# Editing a minibinder against a cytidine deaminase

An exposed valine on a beta strand marks this site, offering a binder both a hydrophobic side chain and a backbone to pair with. Helices and charged residues lie nearby. The target is a cytidine deaminase from the Parcubacteria group, possibly a single domain of it.

Target sequence: MTLGINGVLLETATIVELIDRARAARDNSYAPYSHFNVGAAILAGNTKGERMIIGGCNVENAAYGDTICAERTAALKAVSEGFRKFFAYAVVGGFDNSMSKILRRLAQKNYITPCGSCRQVTNEFDANPCLVILARDTGEVLMTTLDRLLPAGFGPRSLGVDATIYHRLATSTNR

Starting binder: DDDDDYRYLLTLEPEDDDDNDTAVLIFIEYNRRDTDDVRFFIQRYPLEEAEEQVEIYREFIRRRERRR

Structures and effects on binding all come from a model's predictions, not from measurement.

The 68-residue binder starts with its third strand paired against target Gly139 and that valine, Val141. Each mutant is compared with the baseline, the best design so far. Edited residues are the binder's, and the partners they touch are the target's.

## Glu13Ile/Ile42Val

Problem: Glu13 grazes target Met1 and Thr12. Ile42 rests on Val141 and makes a backbone hydrogen bond with Gly139. How does the double mutant fare?

Solution: It ranks lower, and the model cannot place it reliably. Valine may cover Val141 less well, but the two edits cannot be separated.

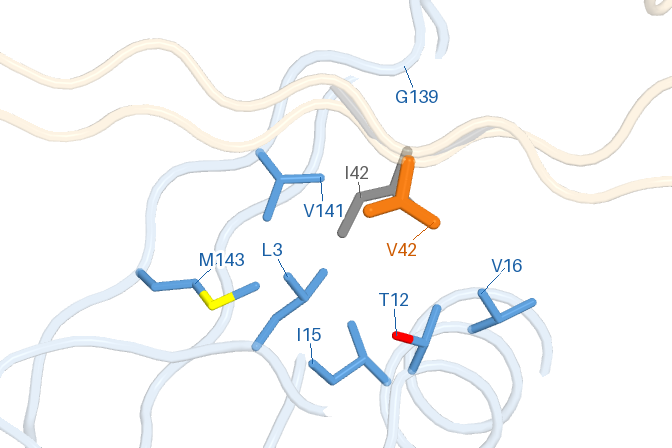
Ile42Val laid onto the baseline pose near target Val16, Gly139 and Val141, with the old side chain gray, the new one orange and target residues blue. Dashes in these pictures mark polar contacts in a single prediction; only those that persist from model to model count as bonds in the text.

## Gln43Phe/Arg44Ile

Problem: Gln43 brushes target Arg23, Asp137, Thr138 and Gly139, while Arg44 forms a salt bridge with Asp20. What do two hydrophobic replacements do?

Solution: They are predicted to impair binding, leaving the pose uncertain. Isoleucine cannot keep the salt bridge, and phenylalanine may also suit these polar surroundings poorly.

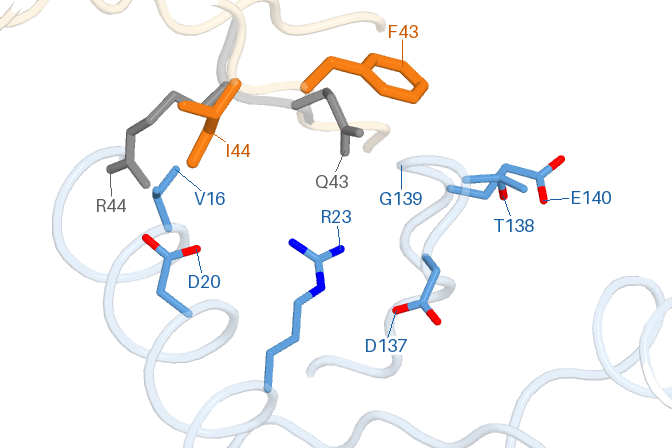
Gln43Phe/Arg44Ile laid onto the baseline pose near target Asp20, Arg23 and Thr138.

## Gln43Tyr

Problem: Gln43 lies loosely against target Arg23 and residues 137 to 139. What happens with tyrosine as the only edit?

Solution: The mutant ranks lower, with no dependable pose. A rigid ring probably fits this polar edge less well than flexible glutamine.

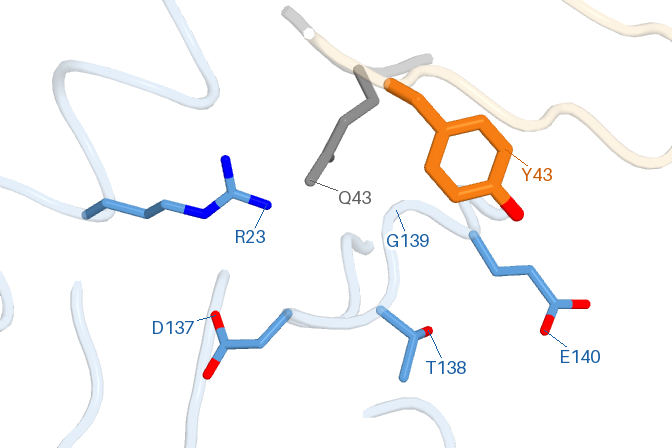
Gln43Tyr beside target Arg23, Asp137 and Thr138.

## Ile42Trp

Problem: Ile42 pairs with the backbone of target Gly139 and leans on Val141. How does tryptophan compare?

Solution: It is predicted to bind worse, and no clear pose emerges. The large ring may crowd the space between the target's strand and helix.

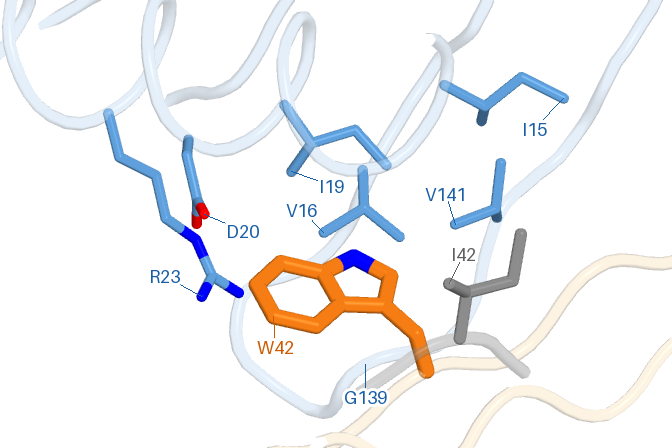
Ile42Trp among target Val16, Ile19 and Val141.

## Phe41Leu

Problem: Phe41 lies against target Gly139 and Glu140. What does leucine do here?

Solution: It is predicted to improve binding and enters the baseline. Leucine keeps both contacts. Binder Ile28 now reaches target Leu3, and binder Asp37 touches Leu142 and hydrogen-bonds to Thr144, while binder Val38 loses Ile5 and Phe40 loses Met143. The smaller side chain may let the strand settle differently.

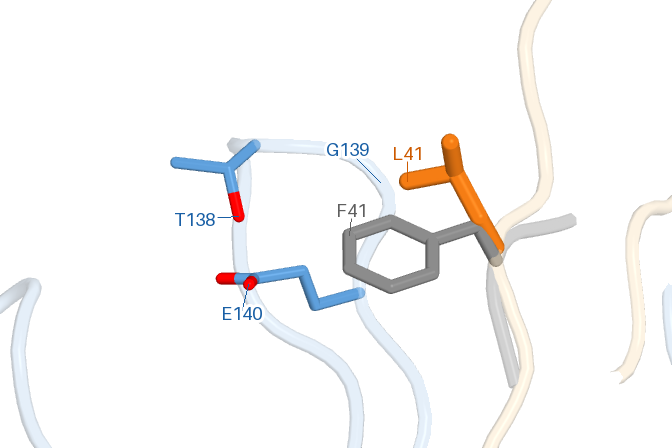
Phe41Leu beside target Gly139 and Glu140.

## Asp36Gln/Phe40Trp/Ile42Arg

Problem: Asp36 now just skims target Ile5 and Arg148. Phe40 contacts Leu3, Ile15 and Val141, Ile42 contacts Val16 and Val141, and both make backbone hydrogen bonds. How does this trio fare?

Solution: The mutant ranks far lower and has no reliable pose. Extra bulk and a charge on the hydrophobic patch are plausible causes, though neither is isolated.

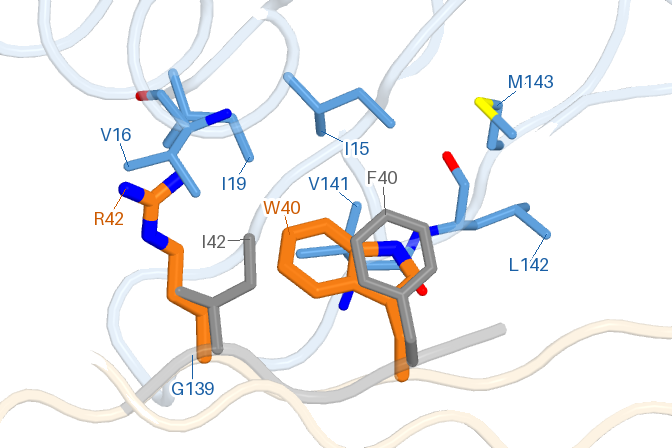
Phe40Trp and Ile42Arg laid onto the baseline pose near target Ile15, Val16 and Val141.

## Arg39Gln/Phe40Tyr

Problem: Arg39 rests on target Leu142, and Phe40 sits among Leu3, Ile15 and Val141. What follows from glutamine and tyrosine?

Solution: By the model, the mutant is much less likely to bind, and its placement is unclear. Tyrosine may bury a hydroxyl without a partner, although glutamine could contribute.

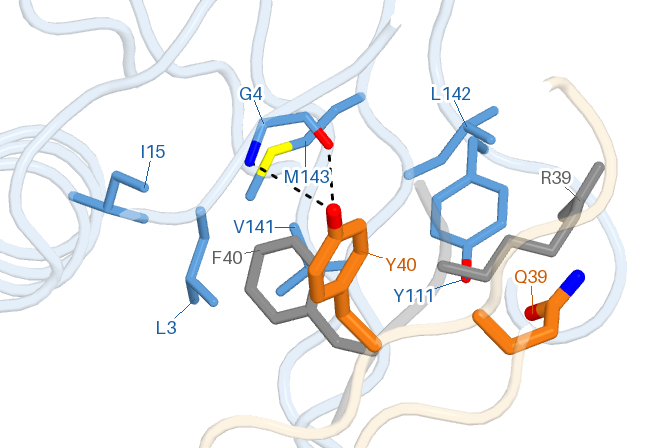
Arg39Gln/Phe40Tyr near target Leu3, Ile15, Val141 and Leu142.

## Asp36Ser/Arg39Lys

Problem: Asp36 lightly touches target Ile5 and Arg148, and Arg39 lies on Leu142. Does this pair change the ranking?

Solution: It ranks about the same, so the baseline stays. Ser36 sits against Arg148, and Lys39 keeps Leu142, probably because lysine has a similar hydrocarbon stem.

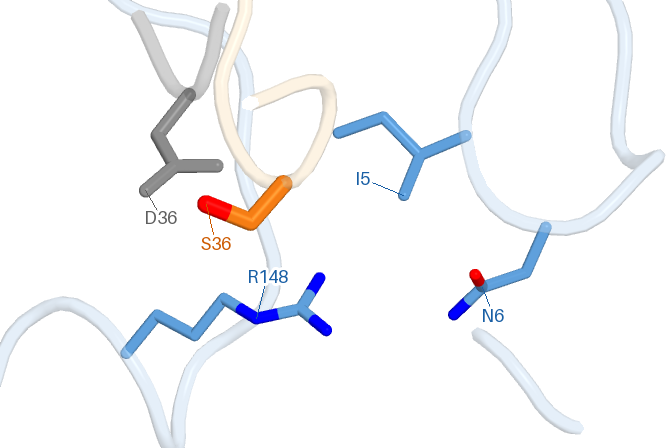
Asp36Ser near target Ile5, Asn6 and Arg148.

## Ile26Val/Ile28Met/Arg44Asn

Problem: Ile26 touches target Thr12, and Ile28 touches Leu3. Arg44 pairs with Asp20 but lies near the like-charged Arg23. What is the net effect?

Solution: The mutant is predicted to bind worse, without a trustworthy pose. Losing the salt bridge may outweigh any relief from repulsion, but the second-strand edits could also matter.

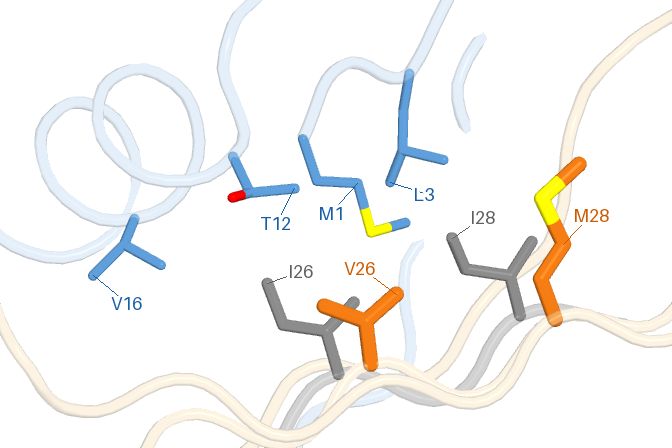
Ile26Val and Ile28Met near target Leu3, Thr12 and Val16.

## Thr11Asp/Asp36Gly

Problem: Thr11, in the first strand, contacts target Met1. Loop residue Asp36 grazes Ile5 and Arg148. How do aspartate and glycine fare?

Solution: The mutant ranks higher and becomes the baseline. Both positions keep the same partners, so the contacts do not explain the gain. Glycine might ease the loop's bend.

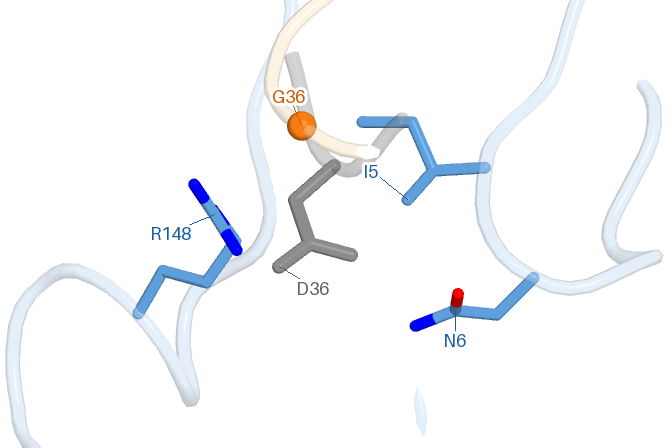
Asp36Gly near target Ile5, Asn6 and Arg148.

## Ile26Tyr/Phe40Tyr

Problem: Ile26 contacts target Met1 and Thr12, while Phe40 covers Leu3, Ile15 and Val141. What do two tyrosines do?

Solution: Predicted binding is far worse, with no settled pose. Both mutants carrying Tyr40 fall steeply, which casts suspicion on its hydroxyl, though it is never tested alone.

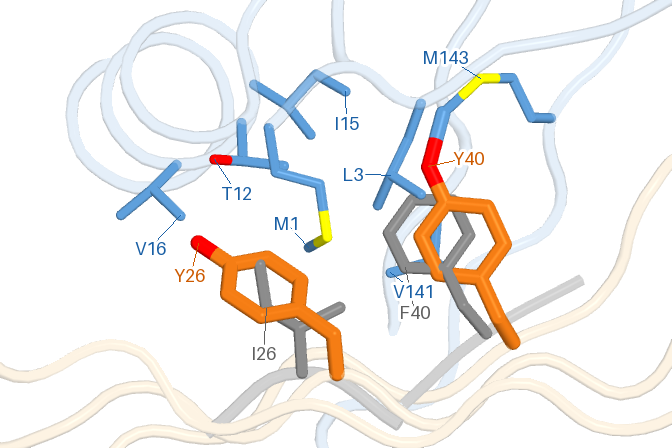
Ile26Tyr/Phe40Tyr near target Leu3, Thr12, Ile15 and Val141.

## Arg39Leu/Arg44Asp

Problem: Arg39 touches target Leu142, and Arg44 sits by Asp20 and Arg23. What comes of replacing both arginines?

Solution: The mutant ranks far lower and cannot be placed with confidence. Asp44 would turn attraction to Asp20 into repulsion, a likely cause, though leucine's share is unknown.

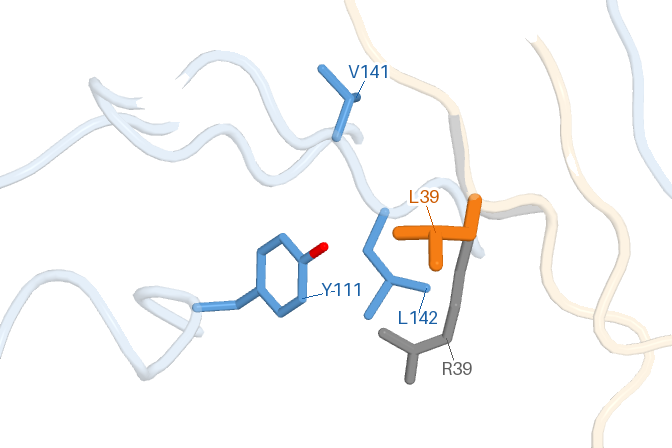
Arg39Leu beside target Tyr111 and Leu142.

## Ile28Val/Arg39Glu

Problem: Ile28 rests on target Leu3, and Arg39 on Leu142. What do a shorter side chain and a reversed charge do?

Solution: Predicted binding is essentially unchanged, and the baseline stands. Val28 keeps Leu3, Glu39 keeps Leu142 and hydrogen-bonds to Tyr111, and binder Phe40 regains Met143. Position 39 apparently does not need a positive charge.

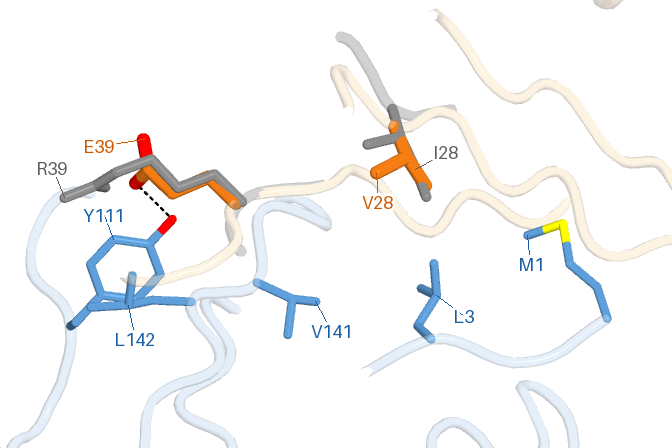
Ile28Val/Arg39Glu near target Leu3, Tyr111 and Leu142.

## Asp37Tyr/Ile42Leu

Problem: Asp37 touches target Leu142, hydrogen-bonds to Thr144 and forms a salt bridge with Arg148. Ile42 contacts Val16, Val141 and Gly139. How does this mutant compare?

Solution: It ranks about level and is not kept. Tyr37 lies against the same three partners without the polar bonds, and Leu42 preserves isoleucine's contacts. Binder Asp34 takes up a salt bridge with Arg148, perhaps compensating.

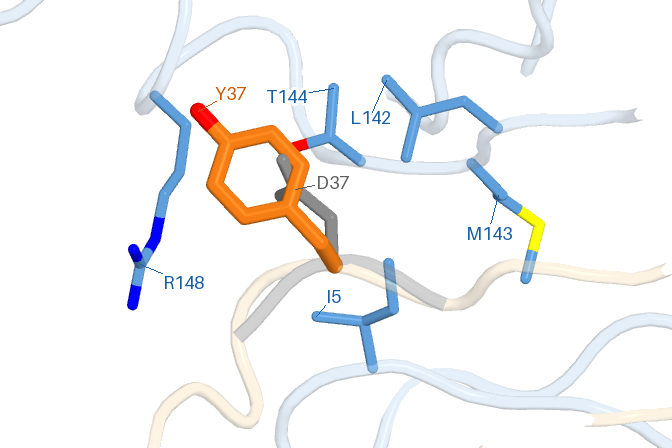
Asp37Tyr near target Leu142, Thr144 and Arg148.

## Ile28Val/Asp37Glu/Phe40Leu

Problem: Ile28 touches target Leu3, and Asp37 engages Leu142, Thr144 and Arg148. Phe40 contacts Leu3, Ile15 and Val141. What do these three edits do together?

Solution: The model finds the mutant more likely to bind, and it becomes the baseline. Val28 keeps Leu3, Glu37 keeps only Leu142, and Leu40 gives up Ile15 but holds Leu3 and Val141, backbone bond included. Binder Asp34 pairs with Arg148, and binder Gly36 gains a backbone hydrogen bond to Thr144. Smaller side chains may seat the strands better, but no single edit can be credited.

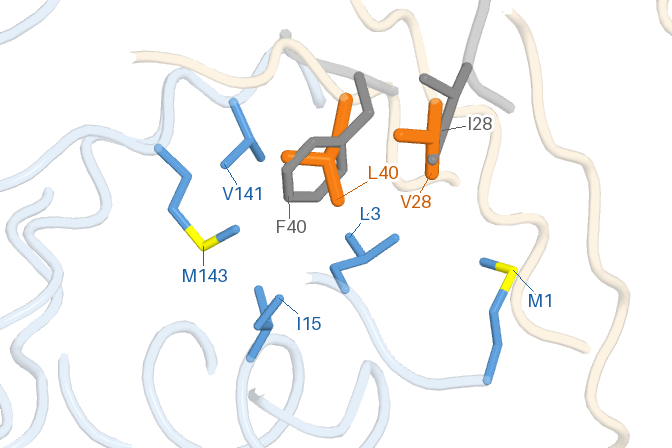
Phe40Leu and Ile28Val near target Leu3, Ile15 and Val141.

## Leu10Val/Glu13Ile

Problem: Leu10 has no consistent partner on the target, and Glu13 only brushes Met1. How do valine and isoleucine fare?

Solution: The mutant is predicted to bind better and is kept. Val10 grazes Met1, while Ile13 settles onto Thr12 and Ala13. Binder Asp11 hydrogen-bonds to Thr12 and binder Val24 touches Val16, although binder Glu15 approaches the like-charged Asp20. Added hydrophobic contact plausibly helps. The earlier loss with Glu13Ile may therefore reflect Ile42Val or the different baseline.

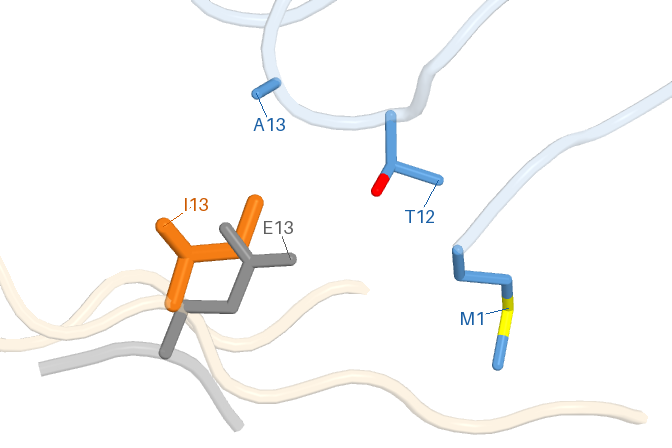
Glu13Ile beside target Met1, Thr12 and Ala13.

## The resulting design

The best design carries Leu10Val/Thr11Asp/Glu13Ile/Ile28Val/Asp36Gly/Asp37Glu/Phe40Leu/Phe41Leu. It ranks far above the start, with a confidently predicted interface.

Final binder: DDDDDYRYLVDLIPEDDDDNDTAVLIFVEYNRRDTGEVRLLIQRYPLEEAEEQVEIYREFIRRRERRR

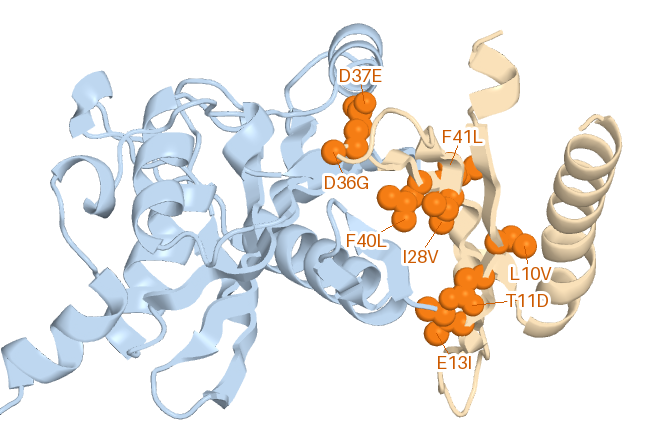
The final complex, with the target pale blue, the binder pale orange and side chains that differ from the start as orange spheres.

## What this target wants

The predictions favor a paired strand, with the backbones of binder positions 38, 40 and 42 hydrogen-bonded to target Met143, Val141 and Gly139. Medium aliphatic side chains suit it: valine at 38, leucine at 40 and 41, and isoleucine or leucine at 42. Binder Ile13, Val24, Ile26 and Val28 extend the hydrophobic cover over target Leu3, Thr12, Ala13 and Val16.

At the edges, the model favors binder Arg44 facing target Asp20 and an acidic loop residue facing Arg148. Binder Asp11, Gly36 and Gln43 supply hydrogen bonds, while position 39 tolerates long side chains of either charge.

The predictions argue most directly against tryptophan at binder position 42 and tyrosine at 43. Combined edits also caution against tyrosine or tryptophan at 40, arginine at 42, and removing Arg44.